# Nanobody swaps against an HdeA/HdeB family protein

The target is an HdeA/HdeB family protein from Puniceibacterium.

Target sequence: MKFTMLTALAAFTLTASGALALGQKECDLQGGLVMQVVEARKSGADNGAAAQLVQAGLDGEAQKYGAIVPAVVDWVYTLPEAQLGTAVGDSWVEGCLKQ

Starting nanobody, numbered sequentially along the chain: QVQLVESGGGLVQAGGSLRLSCAASGSISGRNYWGWYRQAPGKQRELVAAINNDGRTYYADSVKGRFTISRDNAKNTVYLQMNSLKPGDTAVYYCNLLEPFPFAFPFYWGQGTQVTVSS

Predicted starting complex, target first:
């Protein structure tokens, strides 16, 4: 029975073998960008204003993702208003990591 | 849904050129983002080039001046023209589409195409 716990190392190795297509750091950068779009929408911005606001606010390593901002805005603006919260960014990171 | 099919990879001598293509099957809006990423052995996938719906582009510093991204919206296709190839460009190249569909995660990847640059 104790040596069958060596197969539980598979759960640990699954965490370690969570080498993902894009990786945690890059997916987190995108998730943060997505949440900036969510916040812009919650503040009352329309699609164009949200895209400009978020693009102007990108700095550091997130700037390389500026090209995705218009498409992310269009997607976020399809979501039901009741769903606008931190779960949007979390779901993006989850989807990004699984790709 | 959307499927992406890459083509154009292969083996090439240093200094040579390749043109990658990626076509989307299915219906897309055209208000979207295309990206090319690459993943070398033992490394994380990295963004190489991107183009959005209004034609604005991004290039990684390591490829700027050598690679050109373009899109043909009538064919739902993105291209990566790779010139002056170096052994360090050896990687699997993945196309990426961000297509905003209602109520669906909008991020799509191709299966990848191998580019090998020999010295």
């Amino acid at each position: 029975m104790k040596f069958t716990m060596l197969t539980a190392l598979a759960a640990f190795t699954l965490t370690a073998s969570g080498a993902l297509a894009l990786g945690q750091k890059e997916c987190d950068l995108q998730g943060g960008l997505v949440m900036q779009v969510v916040e812009a929408r919650k503040s009352g911005a329309d699609n164009g204003a949200a895209a400009q606001l978020v693009q102007a606010g990108l700095d550091g390593e997130a700037q390389k993702y500026g090209a995705i901002v218009p498409a992310v805005v269009d997607w976020v603006y399809t979501l039901p208003e009741a769903q606008l919260g931190t779960a949007v960014g979390d779901s993006w990171v989850e989807g990004c990591l699984k790709q | 849904q959307v499927q992406l099919v890459e083509s154009g990879g292969g083996l090439v001598q240093a200094g040579g050129s390749l043109r990658l293509s990626c076509a989307a099957s299915g219906s897309i809006s055209g208000r979207n983002y295309w990206g090319w990423y690459r993943q070398a052995p033992g490394k994380q996938r990295e963004l190489v080039a991107a183009i959005n719906n209004d034609g604005r582009t991004y290039y990684a510093d390591s490829v700027k001046g050598r690679f050109t991204i373009s899109r043909d919206n009538a064919k739902n296709t993105v291209y990566l023209q790779m010139n002056s190839l170096k052994p360090g460009d050896t990687a699997v190249y993945y196309c990426n589409l961000l297509e905003p569909f209602p109520f669906a995660f909008p991020f799509y990847w191709g299966q990848g195409t191998q580019v090998t640059v020999s010295s």

All structures and binding changes here are computed predictions, and none is confirmed by measurement.

## Design 1: L98V, P106I, F107M

Q: In the binder's CDR3, Leu98 contacts target Ile68, Ala71 and Trp92, Pro106 contacts Trp75 and Trp92, and Phe107 contacts Gln30 and Trp92. Is the L98V, P106I and F107M variant predicted to bind less well than the incumbent, the starting nanobody?

A: Yes, much weaker binding is predicted, and no reliable complex emerges. All three swaps reshape the cover over target Trp92, so hydrophobicity without the matching shape may be insufficient.

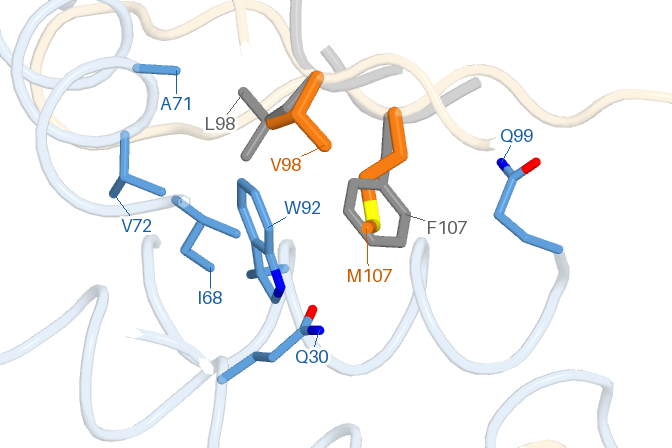
F107M and L98V, overlaid on the incumbent's pose near target Ile68 and Trp92, with old side chains gray, new ones orange and target residues blue. Dashes in these pictures mark polar contacts in a single prediction; the description keeps to bonds found in a majority of the models.

## Design 2: R56W, P100K

Q: Binder Arg56 (CDR2) hydrogen-bonds to target Gln55, and Pro100 (CDR3) rests against target Asp74 and Trp75. Do R56W and P100K do anything to predicted binding?

A: Yes, they are predicted to weaken it greatly, leaving the binder's placement uncertain. Lysine could pair with target Asp74, but proline's compact, rigid ring may matter more.

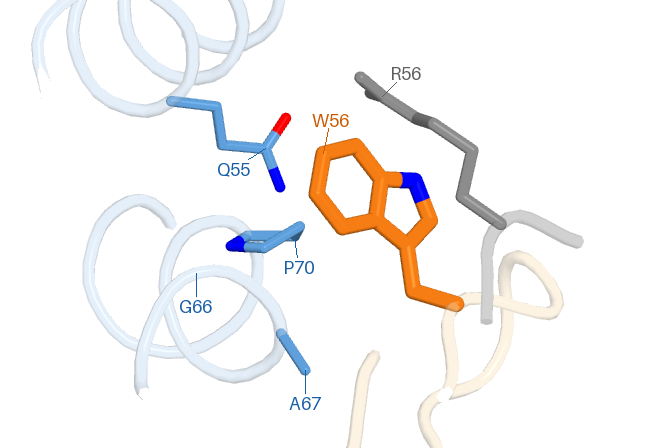
R56W near target Gln55, Ala67 and Pro70.

## Design 3: R31F, F101A, F103G

Q: Binder Arg31 (CDR1) forms a salt bridge with target Asp74. In CDR3, Phe101 grazes target Trp75 and Thr78, and Phe103 meets Pro80. Are R31F, F101A and F103G expected to keep, gain or lose binding?

A: They are expected to lose binding. Phe31 only brushes target Asp74, Ala101 stays peripheral, and Gly103 has no lasting contact. Binder Phe107 gains target Gln99, which probably cannot repay the lost charge pair and ring contact.

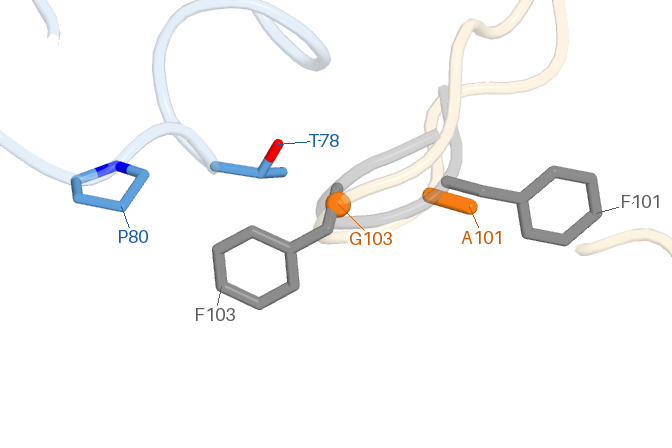
F103G and F101A near target Thr78 and Pro80.

## Design 4: Y33R, L98G, P102M

Q: Binder Tyr33 (CDR1) lies against target Ala67 and Ile68. In CDR3, Leu98 meets target Ile68, Ala71 and Trp92, and Pro102 meets Thr78. Does the predicted binding of Y33R, L98G and P102M retain, exceed or fall short of the incumbent's?

A: It falls far short, with no dependable pose. Removing leucine's side chain while adding a charge beside target Ile68 plausibly spoils a nonpolar patch.

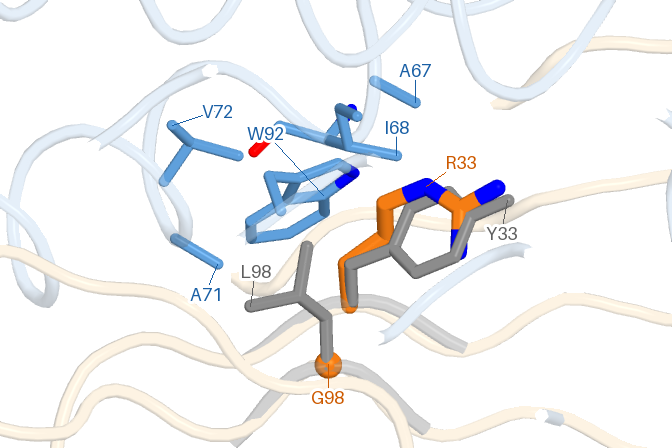
Y33R and L98G, overlaid on the incumbent's pose near target Ala67, Ile68 and Trp92.

## Design 5: R56S, A104G, P106Y

Q: Binder Arg56 hydrogen-bonds to target Gln55. In CDR3, Ala104's backbone bonds to target Trp75, and Pro106 touches Trp75 and Trp92. Do R56S, A104G and P106Y damage predicted binding?

A: They do; predicted binding suffers. Gly104 keeps the backbone bond, but Ser56 and Tyr106 make no consistent contact. The binder moves, and its Tyr33 trades target Ala67 and Ile68 for Pro70, Ala71 and a hydrogen bond to Asp74. Glycine may loosen the loop, though its effect is not isolated.

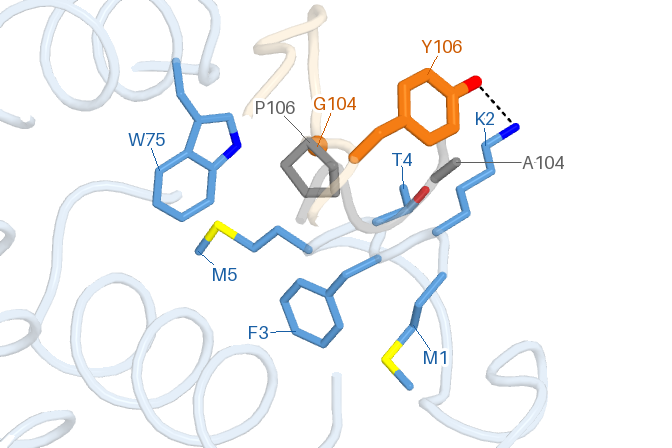
P106Y and A104G near target Met1 to Met5 and Trp75, with the old binder overlaid on the new pose.

## Design 6: P100L, F103G

Q: Binder Pro100 sits against target Asp74 and Trp75, and Phe103 against Pro80. Would P100L and F103G tighten or loosen the modelled grip?

A: They are predicted to loosen it greatly, and no credible complex forms. Both swaps free the CDR3 backbone and remove a contacting ring, which may unsettle the loop.

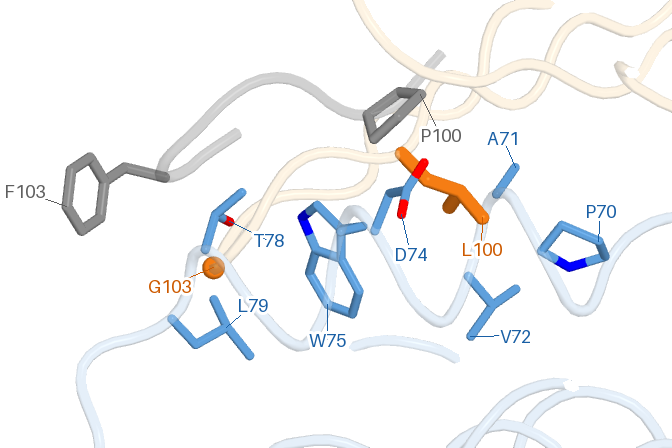
P100L and F103G, overlaid on the incumbent's pose near target Asp74, Trp75 and Thr78.

## Design 7: Y58W, P106Y

Q: Binder Tyr58 (CDR2) leans on target Lys64, and Pro106 on target Trp75 and Trp92. Is the Y58W and P106Y variant predicted to bind less well than the incumbent?

A: No, better binding is predicted, and this becomes the incumbent. Trp58 spans target Lys64 and Ala67, while Tyr106 has no persistent contact. As the binder resettles, its Phe103 gains a backbone bond to target Thr78, and Phe105 gains Ala71 and Trp75. Binder Leu98 leaves target Ala71 and Trp92, and Ala104 loses its bond to Trp75. The broader ring at 58 or the rearranged loop could explain the gain.

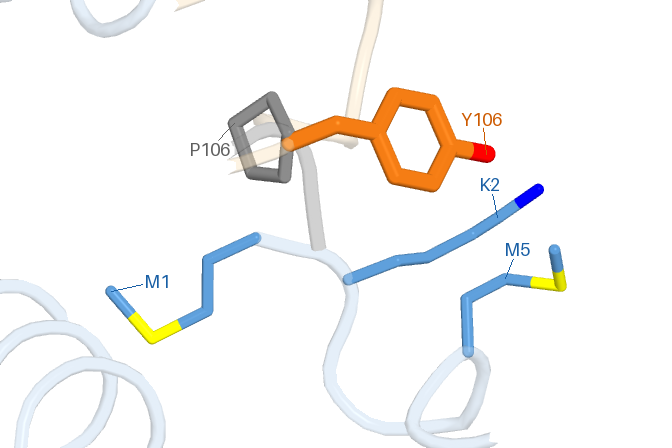
P106Y near target Met1, Lys2 and Met5, with the old binder overlaid on the new pose.

## Design 8: W58Y, F103G, A104G

Q: Binder Trp58 covers target Lys64 and Ala67, Phe103 touches Pro80 and bonds to Thr78, and Ala104 skims Trp75. Are W58Y, F103G and A104G expected to keep, gain or lose binding?

A: They are expected to lose binding. Tyr58 keeps both partners, Gly104 still skims target Trp75, and Gly103 keeps its backbone bond but loses Pro80. With the binder displaced, its Leu98 exchanges target Ile68 for Ala71 and Trp92, and Phe105 exchanges Ala71 for Phe3. Adjacent glycines may leave the loop too flexible.

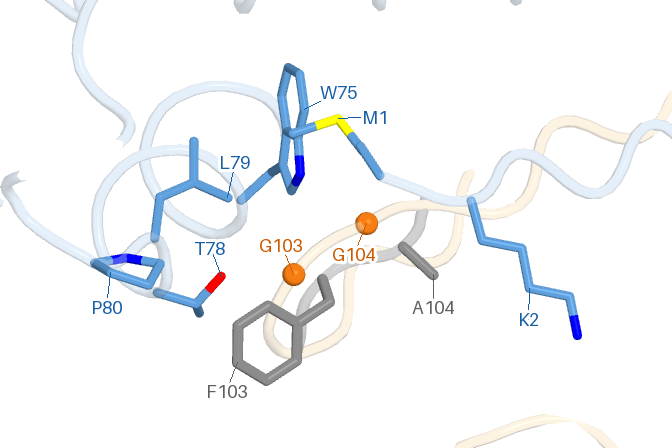
F103G and A104G near target Trp75, Thr78 and Pro80.

## Design 9: L98S, A104F

Q: Binder Leu98 contacts target Ile68, and Ala104 grazes Trp75. Does the predicted binding of L98S and A104F retain, exceed or fall short of the incumbent's?

A: It falls far short. Ser98 still meets target Ile68, but the binder docks differently, with Phe104 against target Leu22, Cys96 and Gln99. Small, polar serine probably suits isoleucine poorly, and the added bulk may not fit the earlier arrangement.

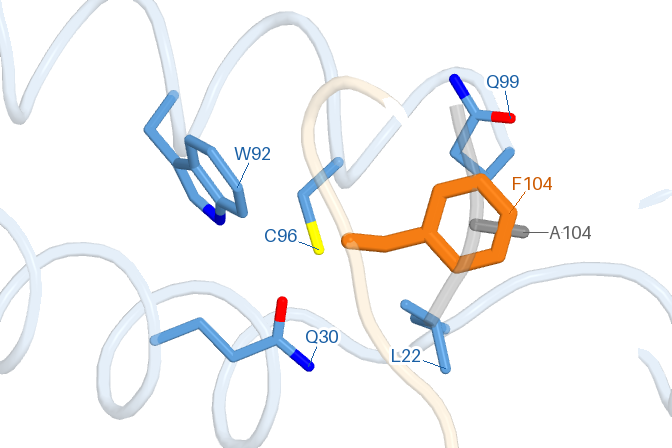
A104F near target Leu22, Cys96 and Gln99, with the old binder overlaid on the new pose.

## Design 10: P102R, A104Y

Q: Binder Pro102 only brushes target Thr78, as Ala104 does target Trp75. Do P102R and A104Y damage predicted binding?

A: They do, severely. Arg102 and Tyr104 form backbone bonds to target Thr78 and Trp75 respectively, but the binder moves and its Phe103 loses the bond to Thr78. These contacts hardly explain so large a drop; altered loop shape might.

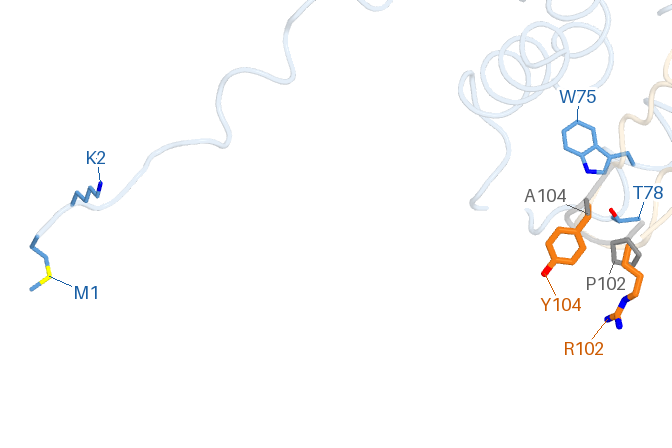
A104Y and P102R near target Trp75 and Thr78.

## Design 11: R31T, Y33M, P102Y

Q: Binder Arg31 forms a salt bridge with target Asp74. Tyr33 hydrogen-bonds to that aspartate and touches target Pro70 and Ala71, while Pro102 skims Thr78. Would R31T, Y33M and P102Y tighten or loosen the modelled grip?

A: They are predicted to loosen it sharply, with no trustworthy placement. Threonine lacks the charge and methionine the hydroxyl, so target Asp74 probably loses these polar partners.

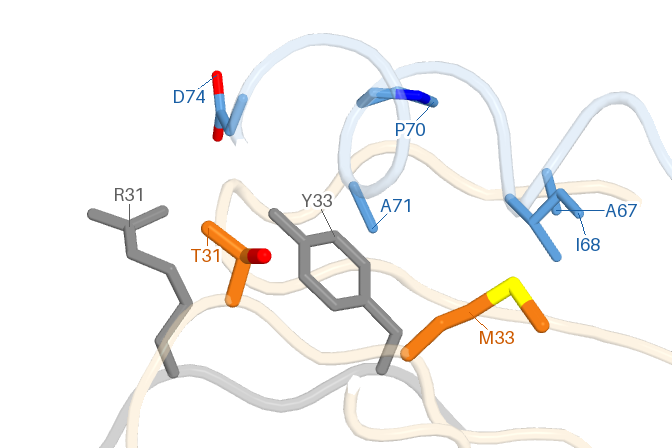
Y33M and R31T near target Pro70, Ala71 and Asp74.

## Design 12: Y33N, A104P, Y108M

Q: Binder Tyr33 engages target Pro70, Ala71 and Asp74, Ala104 grazes Trp75, and Tyr108 (CDR3) has no regular partner. Is the Y33N, A104P and Y108M variant predicted to bind less well than the incumbent?

A: Yes, far weaker binding is predicted, and the pose is unresolved. Asparagine lacks tyrosine's reach and broad face, and another proline may distort CDR3.

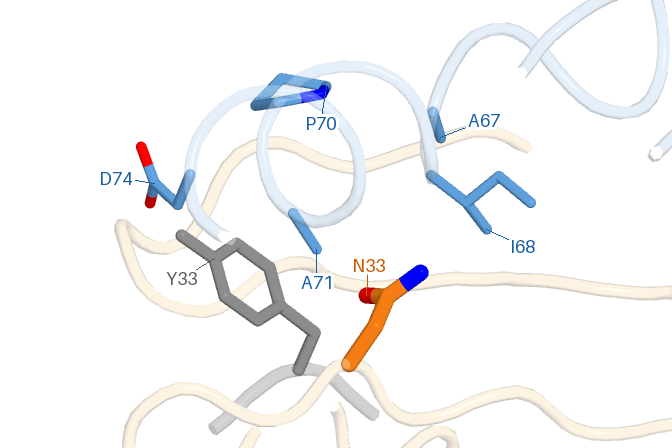
Y33N near target Pro70, Ala71 and Asp74.

## Design 13: Y33F, F103T

Q: Binder Tyr33 touches target Pro70 and Ala71 and bonds to Asp74, while Phe103 touches Pro80 and bonds through its backbone to Thr78. Do Y33F and F103T do anything to predicted binding?

A: Yes, they are predicted to weaken it greatly, yielding no reliable complex. Position 33 loses only a hydroxyl, but 103 loses its ring, and either could be responsible.

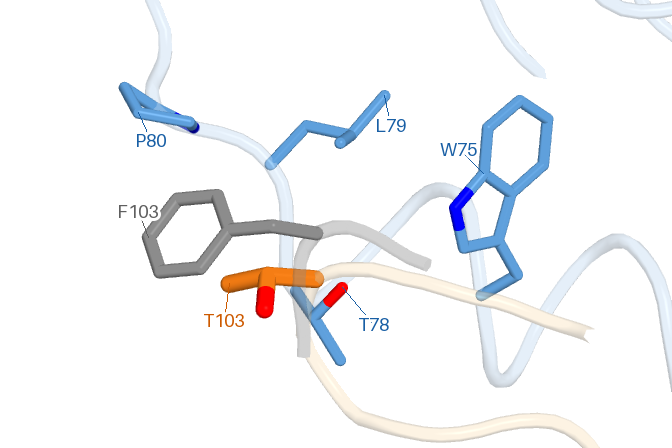
F103T, overlaid on the incumbent's pose near target Thr78 and Pro80.

## Design 14: W58V, F103Y

Q: Binder Trp58 lies across target Lys64 and Ala67, and Phe103 engages Thr78 and Pro80. Are W58V and F103Y expected to keep, gain or lose binding?

A: They are expected to lose much of it, and the docking is uncertain. Valine probably cannot cover lysine's long carbon chain as an aromatic ring does, and the hydroxyl at 103 may also be unwelcome.

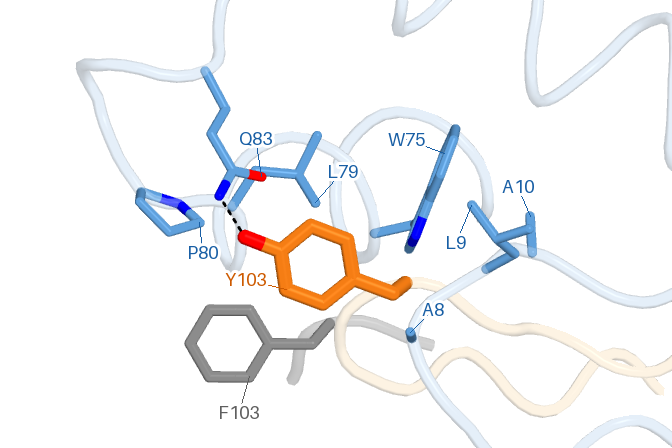
F103Y near target Trp75, Leu79 and Pro80.

## Design 15: N53S, F101L

Q: Binder Asn53 (CDR2) makes no lasting target contact, and Phe101 brushes target Trp75 and Thr78. Does the predicted binding of N53S and F101L retain, exceed or fall short of the incumbent's?

A: It exceeds it, making this the incumbent. Ser53 stays clear of the target, and Leu101 remains just as marginal as phenylalanine. The contacts do not explain the gain.

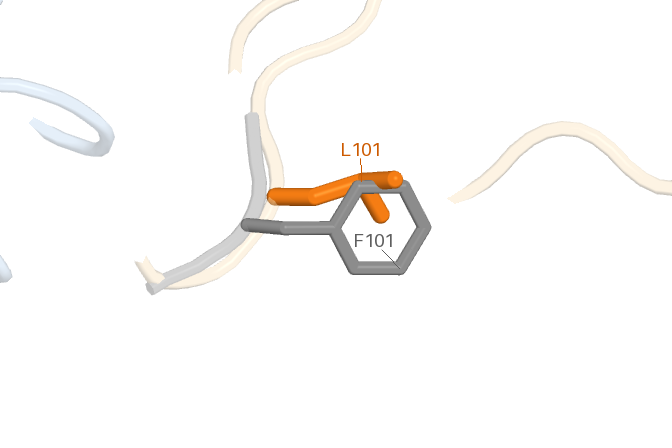
F101L, with no target residue close enough to draw.

## Design 16: G30S, N52G, R56S

Q: Binder Gly30 (CDR1) has no regular partner. In CDR2, Asn52 touches target Ala67 and bonds to its backbone, and Arg56 bonds to target Gln55. Do G30S, N52G and R56S damage predicted binding?

A: They don't; predicted binding improves, and these swaps are kept. Ser30 makes no lasting contact, Gly52 grazes target Ala67, and Ser56 grazes Gln55 and Ala67. Binder Asp54 now bonds to target Gln55 and touches Pro70, which binder Arg31 leaves. Smaller neighbors may let Asp54 approach. R56S also appears in Design 5, which fares worse, so its value may depend on context.

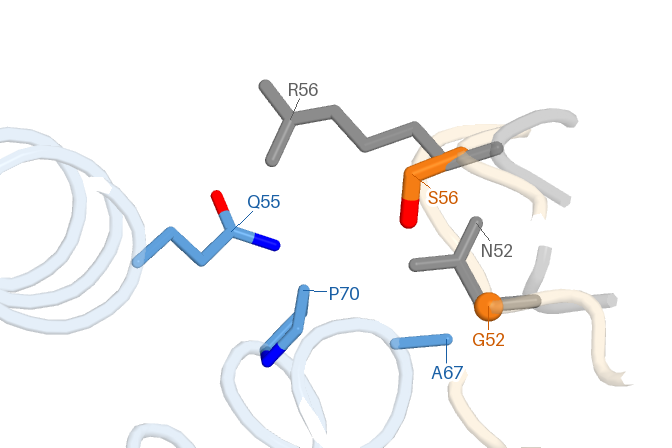
R56S and N52G near target Gln55, Ala67 and Pro70.

## What this target wants from a binder

Design 16 is the best overall, with a confidently modelled interface and far better predicted binding than the start. It carries G30S, N52G, N53S, R56S, Y58W, F101L and P106Y.

Final sequence: QVQLVESGGGLVQAGGSLRLSCAASGSISSRNYWGWYRQAPGKQRELVAAIGSDGSTWYADSVKGRFTISRDNAKNTVYLQMNSLKPGDTAVYYCNLLEPLPFAFYFYWGQGTQVTVSS

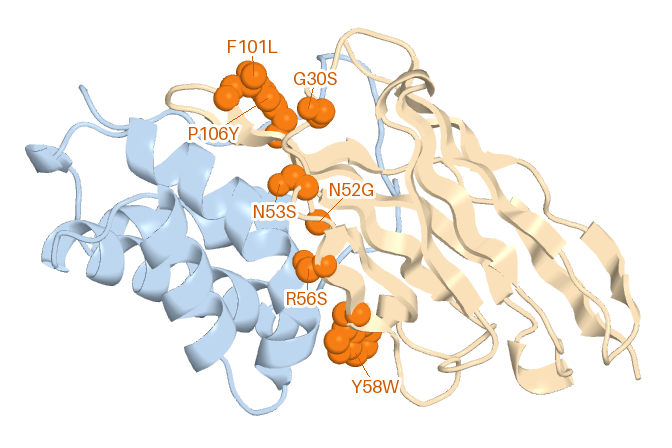
The whole final complex, with the target pale blue, the binder pale orange and side chains that differ from the start as orange spheres.

The predictions favor nonpolar cover over the target's helices. In the final model, binder Leu98, Phe105 and Phe107 surround target Trp92, Pro100 and Phe105 meet Trp75, and Pro102 and Phe103 hold the Thr78 to Pro80 stretch. Binder Tyr33 lies on target Ala67 and Ile68, and Trp58 on Lys64. Unchanged framework residues Tyr37, Arg45, Leu47 and Trp109 extend the interface.

They also favor well-placed polar partners: binder Arg31 for target Asp74, and binder Asp54, with small residues at 52 and 56, for target Gln55.

The predictions argue against shrinking binder Leu98, losing the aromatic ring at 58, or replacing Arg31, Tyr33, Pro100, Pro102, Phe103 or Ala104. Every design that does so fares worse, though the swaps always come in combination, so each position's importance remains an inference.